The target is an archaeal protein containing a lipocalin/cytosolic fatty-acid binding domain. Its site is a surface of strands and adjoining loops, faced by a helical minibinder of 93 residues.

Target sequence: MSEITEGTWFAYQLTASRGGRSHNEPSIEKYTVAKIDGDSVTVKLEVNAVPKGELHTTKDCGSYIFSLEGLEKKGAENIKTQFGHVYANIYEFNGGGRSERVFLGKDNVVFRDVRTVMQEDGSLYTENRELCWTSMKL

Starting binder: SIVDQKLERIKNMVKNIDFNSMEQLHKLIAFIVAVINQYDLTIPQLKYLIAIVKEFLKRLEAVKQTKAIKEMIELAKNTIAFLEGELKEAEAQ

The two are predicted to dock like this:
């Protein structure tokens, strides 16, 4: 059993698409748990090693990053990751032209997050985040 | 093929990358990981990509060993280990 603590970090490979076509170059988002104060968490974000600011989250978030508020547990499945096959619980939201699916593994680690937003022109903008590295022992 | 074009792009990025730029190093790794996640690579493609990432690792090991470079080395090693596992699995078919 591993625990997320101050200094724990998660690196996600971000890819995006619009209208089924690749959008922007892939990037690495590194989230570092900088401070834990009770249930409140401060997370520093770097994109391709460039600081992008801080997020203020809670311990209820997956990886202390991804809010599960408003998402329903829809099941579980084994998913293939860079860490091998992982059993993940699937949390979903779909409504108002938006959707999110979070793949939550053991120890509160999010292995995959998929977000889709319908654009004004009716096309779908999708962001996929795949965990590729972490300081946690998986 | 599209995959072969992407692999040649990765090779060229490794050749031309500024090892003093952590931003460029992260963009390279991000692109490699994206190719791995989006495509089923053939045995020749896996072997080719493994060789490219091993060259990248070798060059990382030859520069000043900051904390950031050491972390990048671990990322590259993990990527190689994953690709070698995929290759072993593919060769067993």
């Amino acid at each position: 059993m591993s625990e997320i603590t101050e200094g724990t970090w998660f690196a996600y490979q971000l890819t995006a698409s619009r209208g089924g076509r690749s959008h922007n170059e892939p990037s690495i988002e590194k989230y570092t748990v900088a401070k834990i104060d009770g249930d409140s968490v401060t997370v520093k974000l770097e994109v391709n090693a460039v600081p992008k600011g801080e997020l203020h989250t809670t311990k209820d978030c997956g990886s202390y990053i991804f809010s599960l508020e408003g998402l329903e547990k829809k099941g579980a499945e084994n998913i293939k990751t860079q860490f091998g096959h992982v059993y993940a619980n699937i949390y979903e939201f779909n409504g108002g032209g938006r959707s999110e699916r979070v793949f939550l593994g053991k120890d509160n680690v999010v292995f995959r997050d998929v977000r889709t937003v319908m654009q004004e022109d009716g096309s779908l903008y999708t962001e996929n985040r795949e965990l590729c590295w972490t300081s946690m022992k998986l | 093929s599209i995959v072969d074009q992407k692999l040649e792009r990765i090779k060229n990025m490794v050749k031309n990358i500024d090892f003093n730029s952590m931003e460029q190093l992260h963009k390279l790794i991000a692109f490699i990981v994206a190719v791995i996640n989006q495509y089923d690579l053939t045995i020749p493609q896996l072997k080719y990509l493994i060789a490219i990432v091993k060259e990248f690792l070798k060059r990382l090991e030859a520069v000043k060993q900051t904390k950031a470079i050491k972390e990048m080395i671990e990322l590259a090693k993990n990527t190689i280990a994953f690709l070698e596992g995929e290759l072993k699995e593919a060769e067993a078919q």

Every structure and binding outcome here is computed, not measured. Each step mutates the binder and is compared with the baseline, the best design up to that point.

## Step 1: Three surface positions

Binder residues Glu23, Lys27 and Phe82 touch the target's Val50, Asn48 and Gln82, respectively. What does E23I+K27Y+F82Y do?

Predicted binding is much weaker, and the starting design stays. The variant cannot be placed reliably on the target, and no single mutation can be blamed.

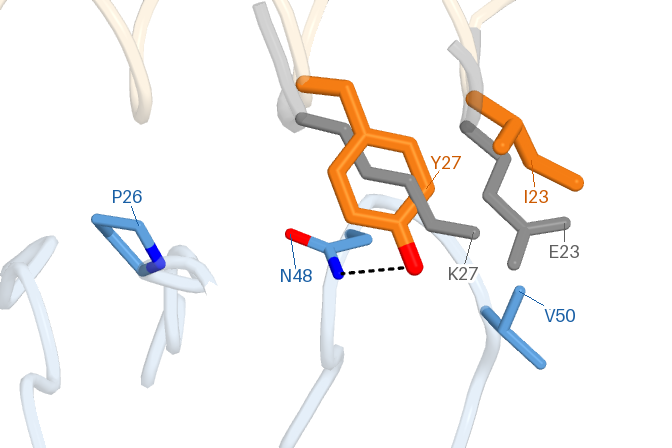
E23I and K27Y near target Pro26, Asn48 and Val50, with old side chains gray, new ones orange and target residues blue. Each close-up shows one of several predicted models, with close polar atoms joined by dashes; the discussion ignores those that don't recur across predictions.

## Step 2: Histidine to valine

The binder's His26 rests against target Ile28, Asn48 and Ala49. How does H26V fare?

It is computed to be unfavorable. Valine keeps Ile28 and Asn48 but misses Ala49, and binder Glu23 loses target Val50. The short, branched side chain probably cannot cover what the ring does.

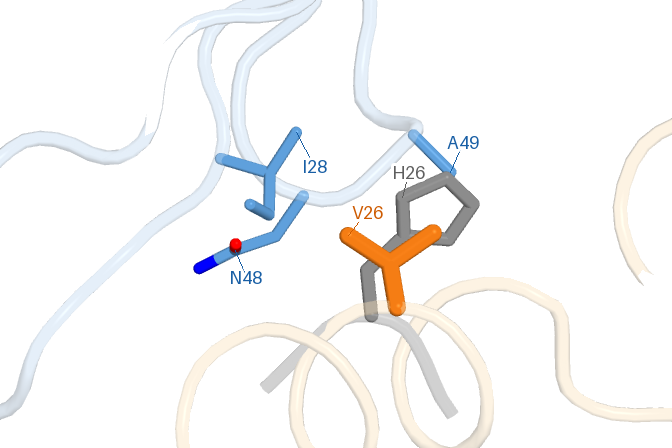
H26V beside target Ile28, Asn48 and Ala49.

## Step 3: Lysine to threonine

Binder Lys27 lies against target Asn48. What follows from K27T?

The predicted effect is strongly negative, with no dependable bound arrangement. Threonine may lack the reach, and its branching close to the backbone suits a helix less well.

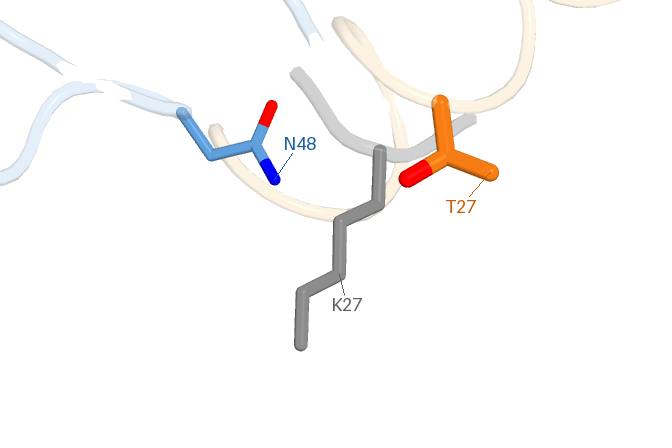
K27T beside target Asn48.

## Step 4: Acid to amide

Binder Glu86 forms a salt bridge with target Lys80. What happens with E86Q, similar in shape but uncharged?

It is predicted to be deleterious. The binder's placement becomes uncertain, but so conservative a swap suggests that the charge itself matters.

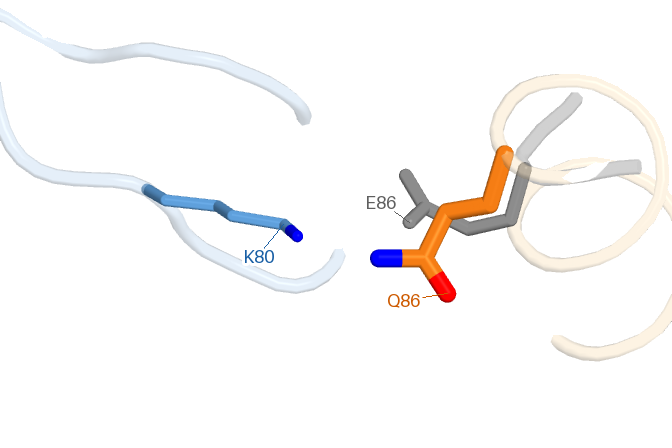
E86Q beside target Lys80.

## Step 5: Across three helices

Binder Arg9 pairs with target Glu25, Asn37 grazes target Gln13, Gln82 and Glu130, and Phe82 meets that same Gln82. Where does R9L+N37T+F82V lead?

Predicted binding is far weaker, and no convincing complex emerges. Losing a salt bridge and an aromatic ring could explain this, though the three effects cannot be separated.

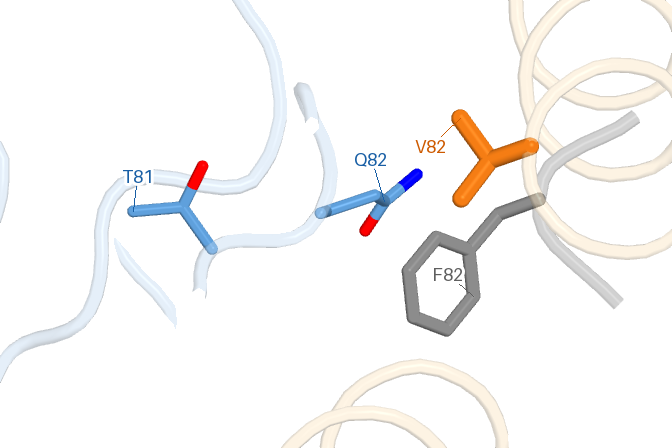
F82V beside target Thr81 and Gln82.

## Step 6: Amide to acid

Binder Gln24 has no consistent contact with the target. What should we expect of Q24E?

It is predicted to be beneficial and joins the baseline. Glu24 finds no steady partner either, so the contacts do not explain the gain.

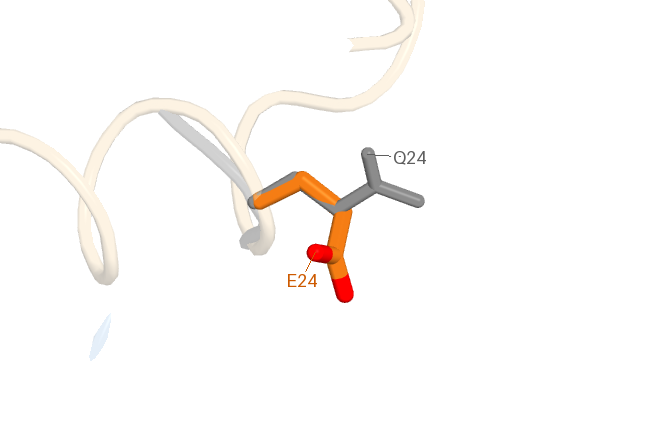
Q24E, with no target residue near enough to be drawn.

## Step 7: Larger side chains

Binder Ala34 touches target Pro26. Binder Glu71 and Glu86 form salt bridges with target Lys30 and Lys80, and Glu71 also meets target Trp133. What comes of A34N+E71F+E86W?

The combination is computed to be highly unfavorable, leaving the bound position unresolved. Both charge pairs become impossible, and the added bulk may crowd the interface.

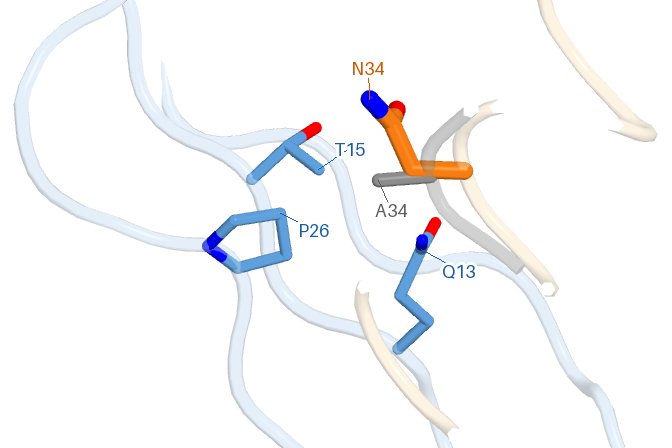
A34N near target Gln13, Thr15 and Pro26.

## Step 8: Phenylalanine to glutamine

The binder's Phe82 leans on the target's Gln82. What does F82Q do alone?

Predicted binding is much weaker, with no trustworthy model of the complex. A flexible polar chain probably cannot replace the ring's broad hydrophobic surface.

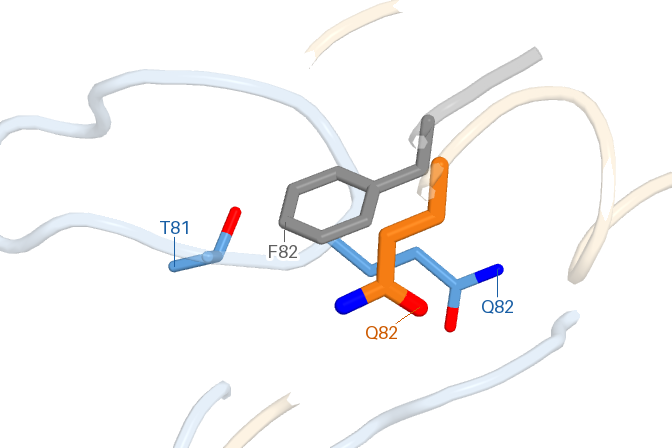
F82Q beside target Thr81 and Gln82.

## Step 9: Glutamate to alanine

Binder Glu71 pairs with target Lys30 and lies against target Trp133. How does E71A compare?

It is predicted to be severely deleterious, and the binder has no settled placement. Alanine removes both charge and reach, and either loss could be responsible.

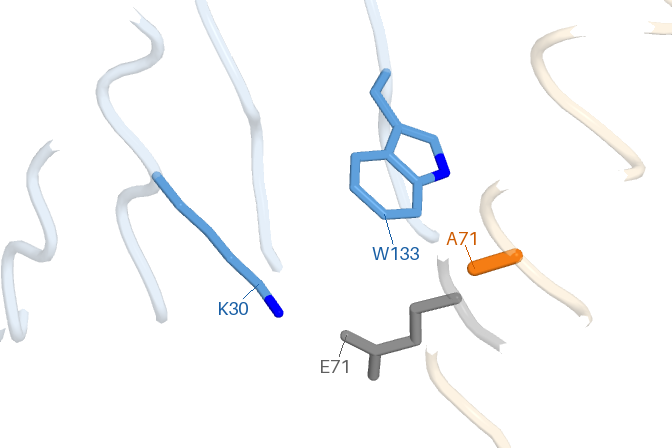
E71A near target Lys30 and Trp133.

## Step 10: Moving charges

Binder Arg9 pairs with target Glu25, while binder Glu74 and Phe82 touch target Trp133 and Gln82, respectively. What about R9F+E74D+F82K?

The predicted effect is sharply negative, and new contacts cannot be assigned. Losing the Phe82 ring might be enough, as step 8 suggests, but the other mutations may contribute.

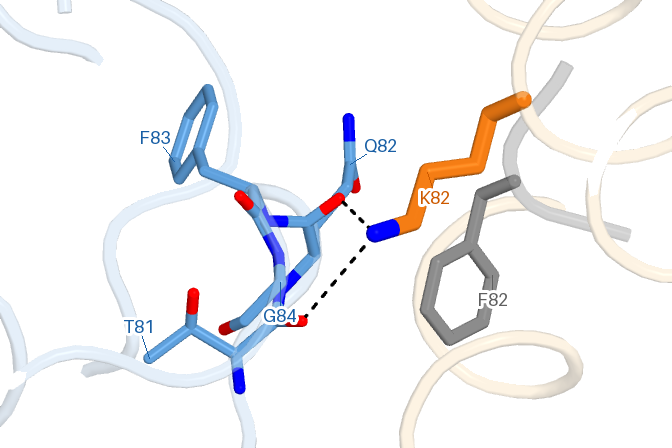
F82K near target Thr81, Gln82, Phe83 and Gly84.

## Step 11: Three nonpolar contacts

Binder Ala30 sits against target Pro26, Ser27 and Ile28, Val33 against target Gln13, and Phe82 against target Gln82. How does A30R+V33L+F82H turn out?

It is computed to be very unfavorable, with no clear docking arrangement. Arginine may not fit where alanine does, although this step does not isolate it.

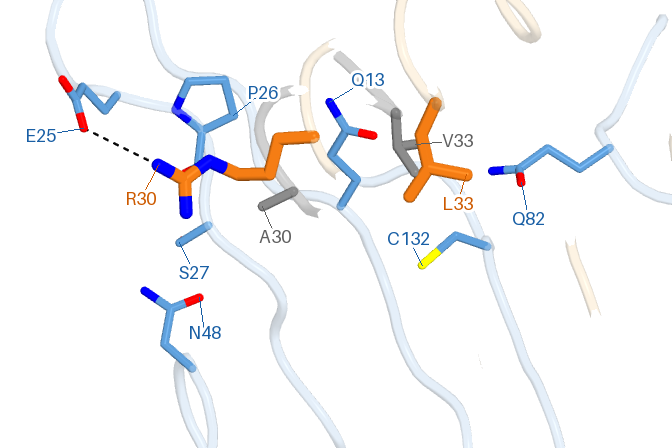
A30R and V33L with target residues including Gln13, Pro26, Ser27 and Cys132.

## Step 12: Shorter side chains

Binder Lys27 touches target Asn48, Glu71 engages target Lys30 and Trp133, and Glu86 pairs with target Lys80. What results from K27L+E71D+E86D?

Predicted binding is far weaker, and the geometry is uncertain. Aspartate keeps the charge but is one carbon shorter, so reach may matter. Replacing Lys27 could equally be the cause.

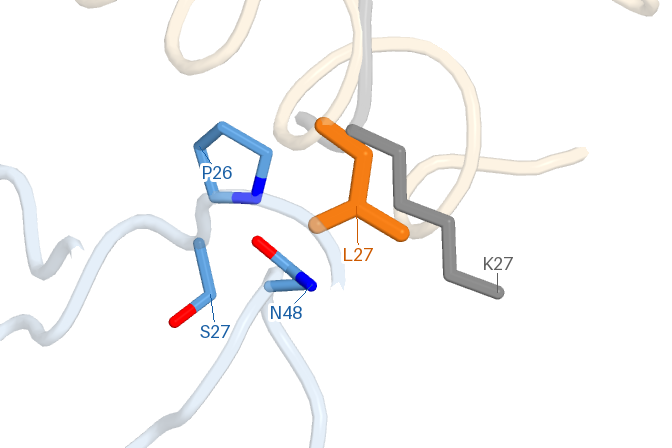
K27L, with the variant overlaid on the earlier design's pose, near target Pro26, Ser27 and Asn48.

## Step 13: Leucine to phenylalanine

Binder Leu75 rests on target Trp133. What is the effect of L75F?

It is predicted to be strongly beneficial and joins Q24E in the baseline. Phe75 keeps the Trp133 contact, binder Ile29 now meets target Ile28 and Trp133, and binder Phe31 reaches target Glu25. The larger ring plausibly fills space beside the tryptophan and helps seat the binder's second helix.

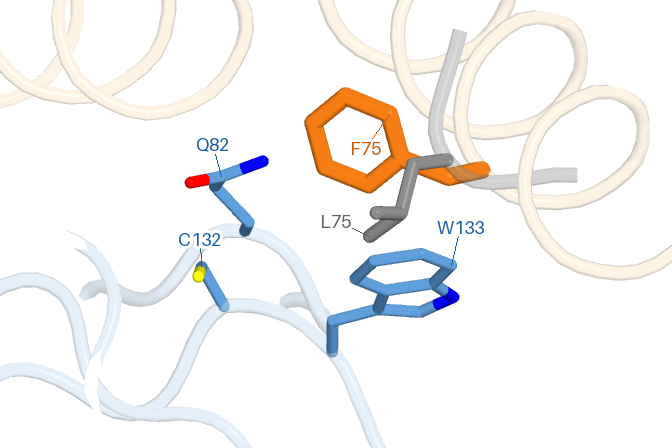
L75F near target Gln82, Cys132 and Trp133.

## Step 14: Histidine to aspartate

Binder His26 still spans target Ile28, Asn48 and Ala49. What happens with H26D?

The predicted effect is strongly negative, with no reliable fit to the target. Like valine, aspartate lacks the ring, and placing a charge against this partly nonpolar patch may cost still more.

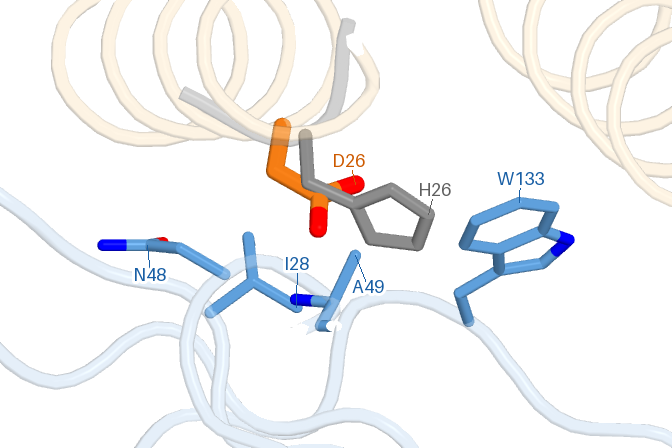
H26D near target Ile28, Asn48, Ala49 and Trp133.

## Step 15: Adding a hydroxyl

Binder Phe31 lies over target Glu25 and Pro26. How does F31Y fare?

It is predicted to be neutral, so Phe31 stays. Tyrosine keeps both contacts and adds a hydrogen bond to Glu25, which perhaps only repays the cost of displacing water.

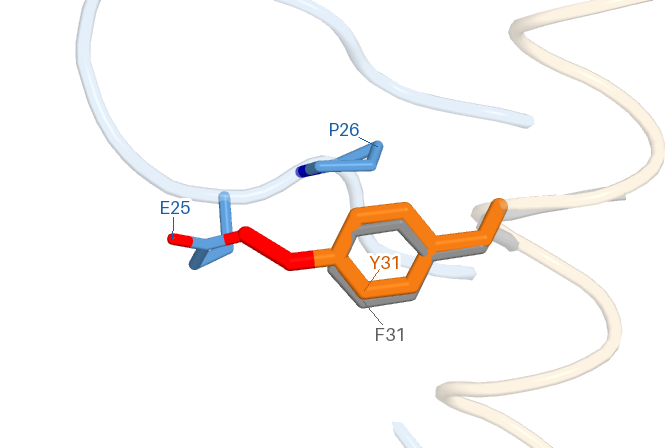
F31Y beside target Glu25 and Pro26.

## Step 16: Valine to serine

Binder Val33 now touches target Gln13 and Cys132. What does V33S bring?

Predicted binding is stronger, and the mutation is carried forward. Serine keeps both contacts, and both it and binder Asn37 gain hydrogen bonds to target Gln82. Binder His26 gains one to the backbone of target Ala49, and binder Ala34 reaches Gln13. Meanwhile His26 loses target Ile28, and binder Glu23 loses target Val50. A small hydroxyl side chain seems to suit the neighboring glutamines.

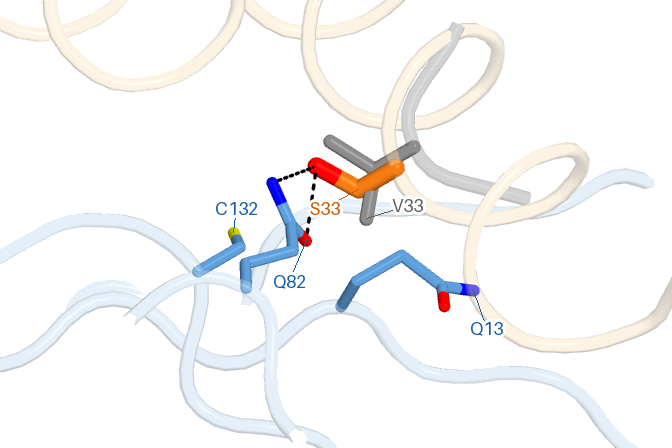
V33S among target Gln13, Gln82 and Cys132.

## Step 17: Arginine to lysine

Binder Arg9 forms a salt bridge with target Glu25. What follows from R9K?

Predicted binding is essentially unchanged, and the baseline keeps arginine. Lysine makes the same bridge, suggesting that either positive side chain serves.

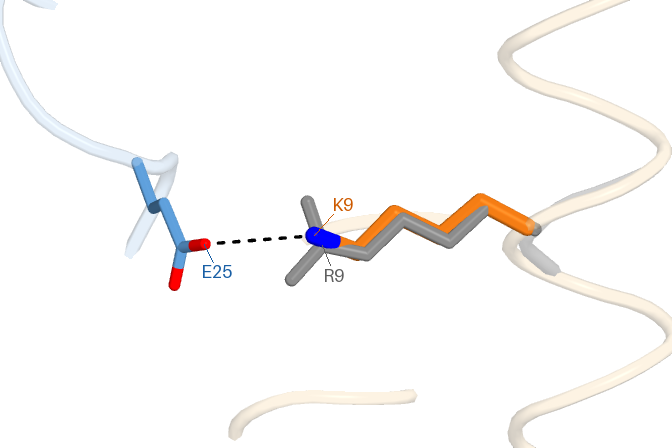
R9K beside target Glu25.

## Step 18: Glutamine to lysine

Binder Gln5 has no regular partner on the target. What might Q5K do?

The predicted effect is neutral, and the mutation is not kept. Lysine likewise makes no lasting contact, which probably explains the result.

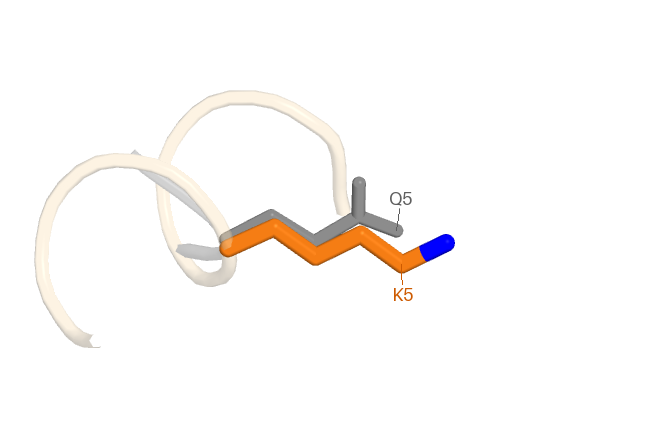
Q5K, with no target residue close enough to show.

## Step 19: The second and fourth helices

Binder Phe31 touches target Glu25 and Pro26, Ala34 touches target Gln13 and Pro26, and Met72 touches target Trp133. How does F31H+A34G+M72V compare?

It is computed to be favorable and becomes the baseline. His31 hydrogen-bonds to Glu25 while staying against Pro26, Gly34 only brushes Gln13, and Val72 keeps Trp133. Binder Glu89 gains a salt bridge with target Lys80, while binder Asn37 loses its hydrogen bond to target Gln82. Smaller side chains may let the helices settle differently, but no one mutation can take the credit.

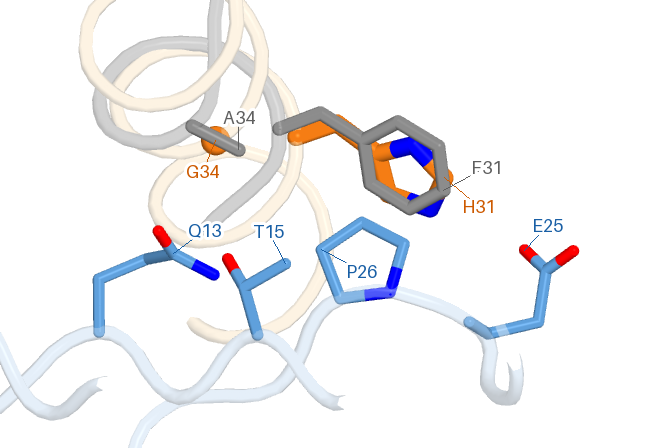
F31H and A34G near target Gln13, Thr15, Glu25 and Pro26.

## What the target wants

The best design carries Q24E+F31H+V33S+A34G+M72V+F75 in place of Leu75, that is, the mutations of steps 6, 13, 16 and 19. Its predicted binding is far stronger than the starting binder's, and its interface is modelled with confidence.

Final binder: SIVDQKLERIKNMVKNIDFNSMEELHKLIAHISGVINQYDLTIPQLKYLIAIVKEFLKRLEAVKQTKAIKEVIEFAKNTIAFLEGELKEAEAQ

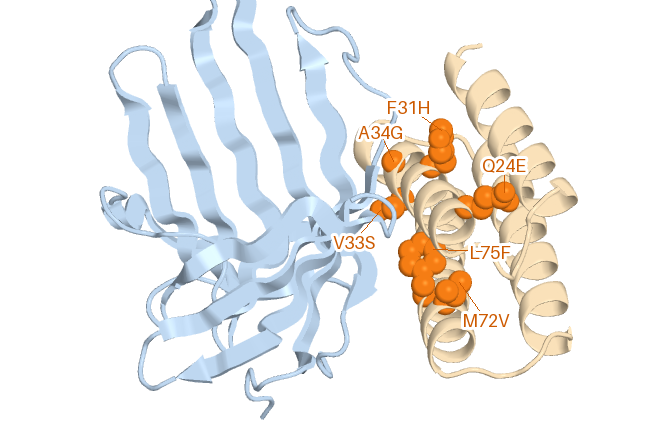
The final complex, with the target pale blue, the binder pale orange and side chains that differ from the start as orange spheres.

The predictions favor an interface carried by the binder's second and fourth helices. Target Trp133 is best surrounded by hydrophobic side chains, with binder Phe75, the clearest single gain, accompanied by Ile29 and Val72. Rings are also preferred at binder His26, against target Asn48 and Ala49, and at binder Phe82, against target Thr81 and Gln82.

Along the second helix, they favor a small polar Ser33 beside target Gln13 and Gln82, and a long Lys27 against target Asn48. Binder position 31 accepts several rings over target Pro26. Small residues appear to suit binder positions 30 and 34, though that evidence comes only from combined mutations.

The favored charges are positive at binder position 9, facing target Glu25, and negative at 86, facing target Lys80 alongside binder Glu89. Binder Glu24 is favored without an evident contact. Binder Glu71 is worth keeping too, although in the final model it engages target Trp9 and Trp133 rather than Lys30.

The predictions argue against trimming the binder's His26, Lys27 or Glu71, neutralizing Glu86, or giving up the ring of Phe82. They also caution against treating every added hydrogen bond as a gain.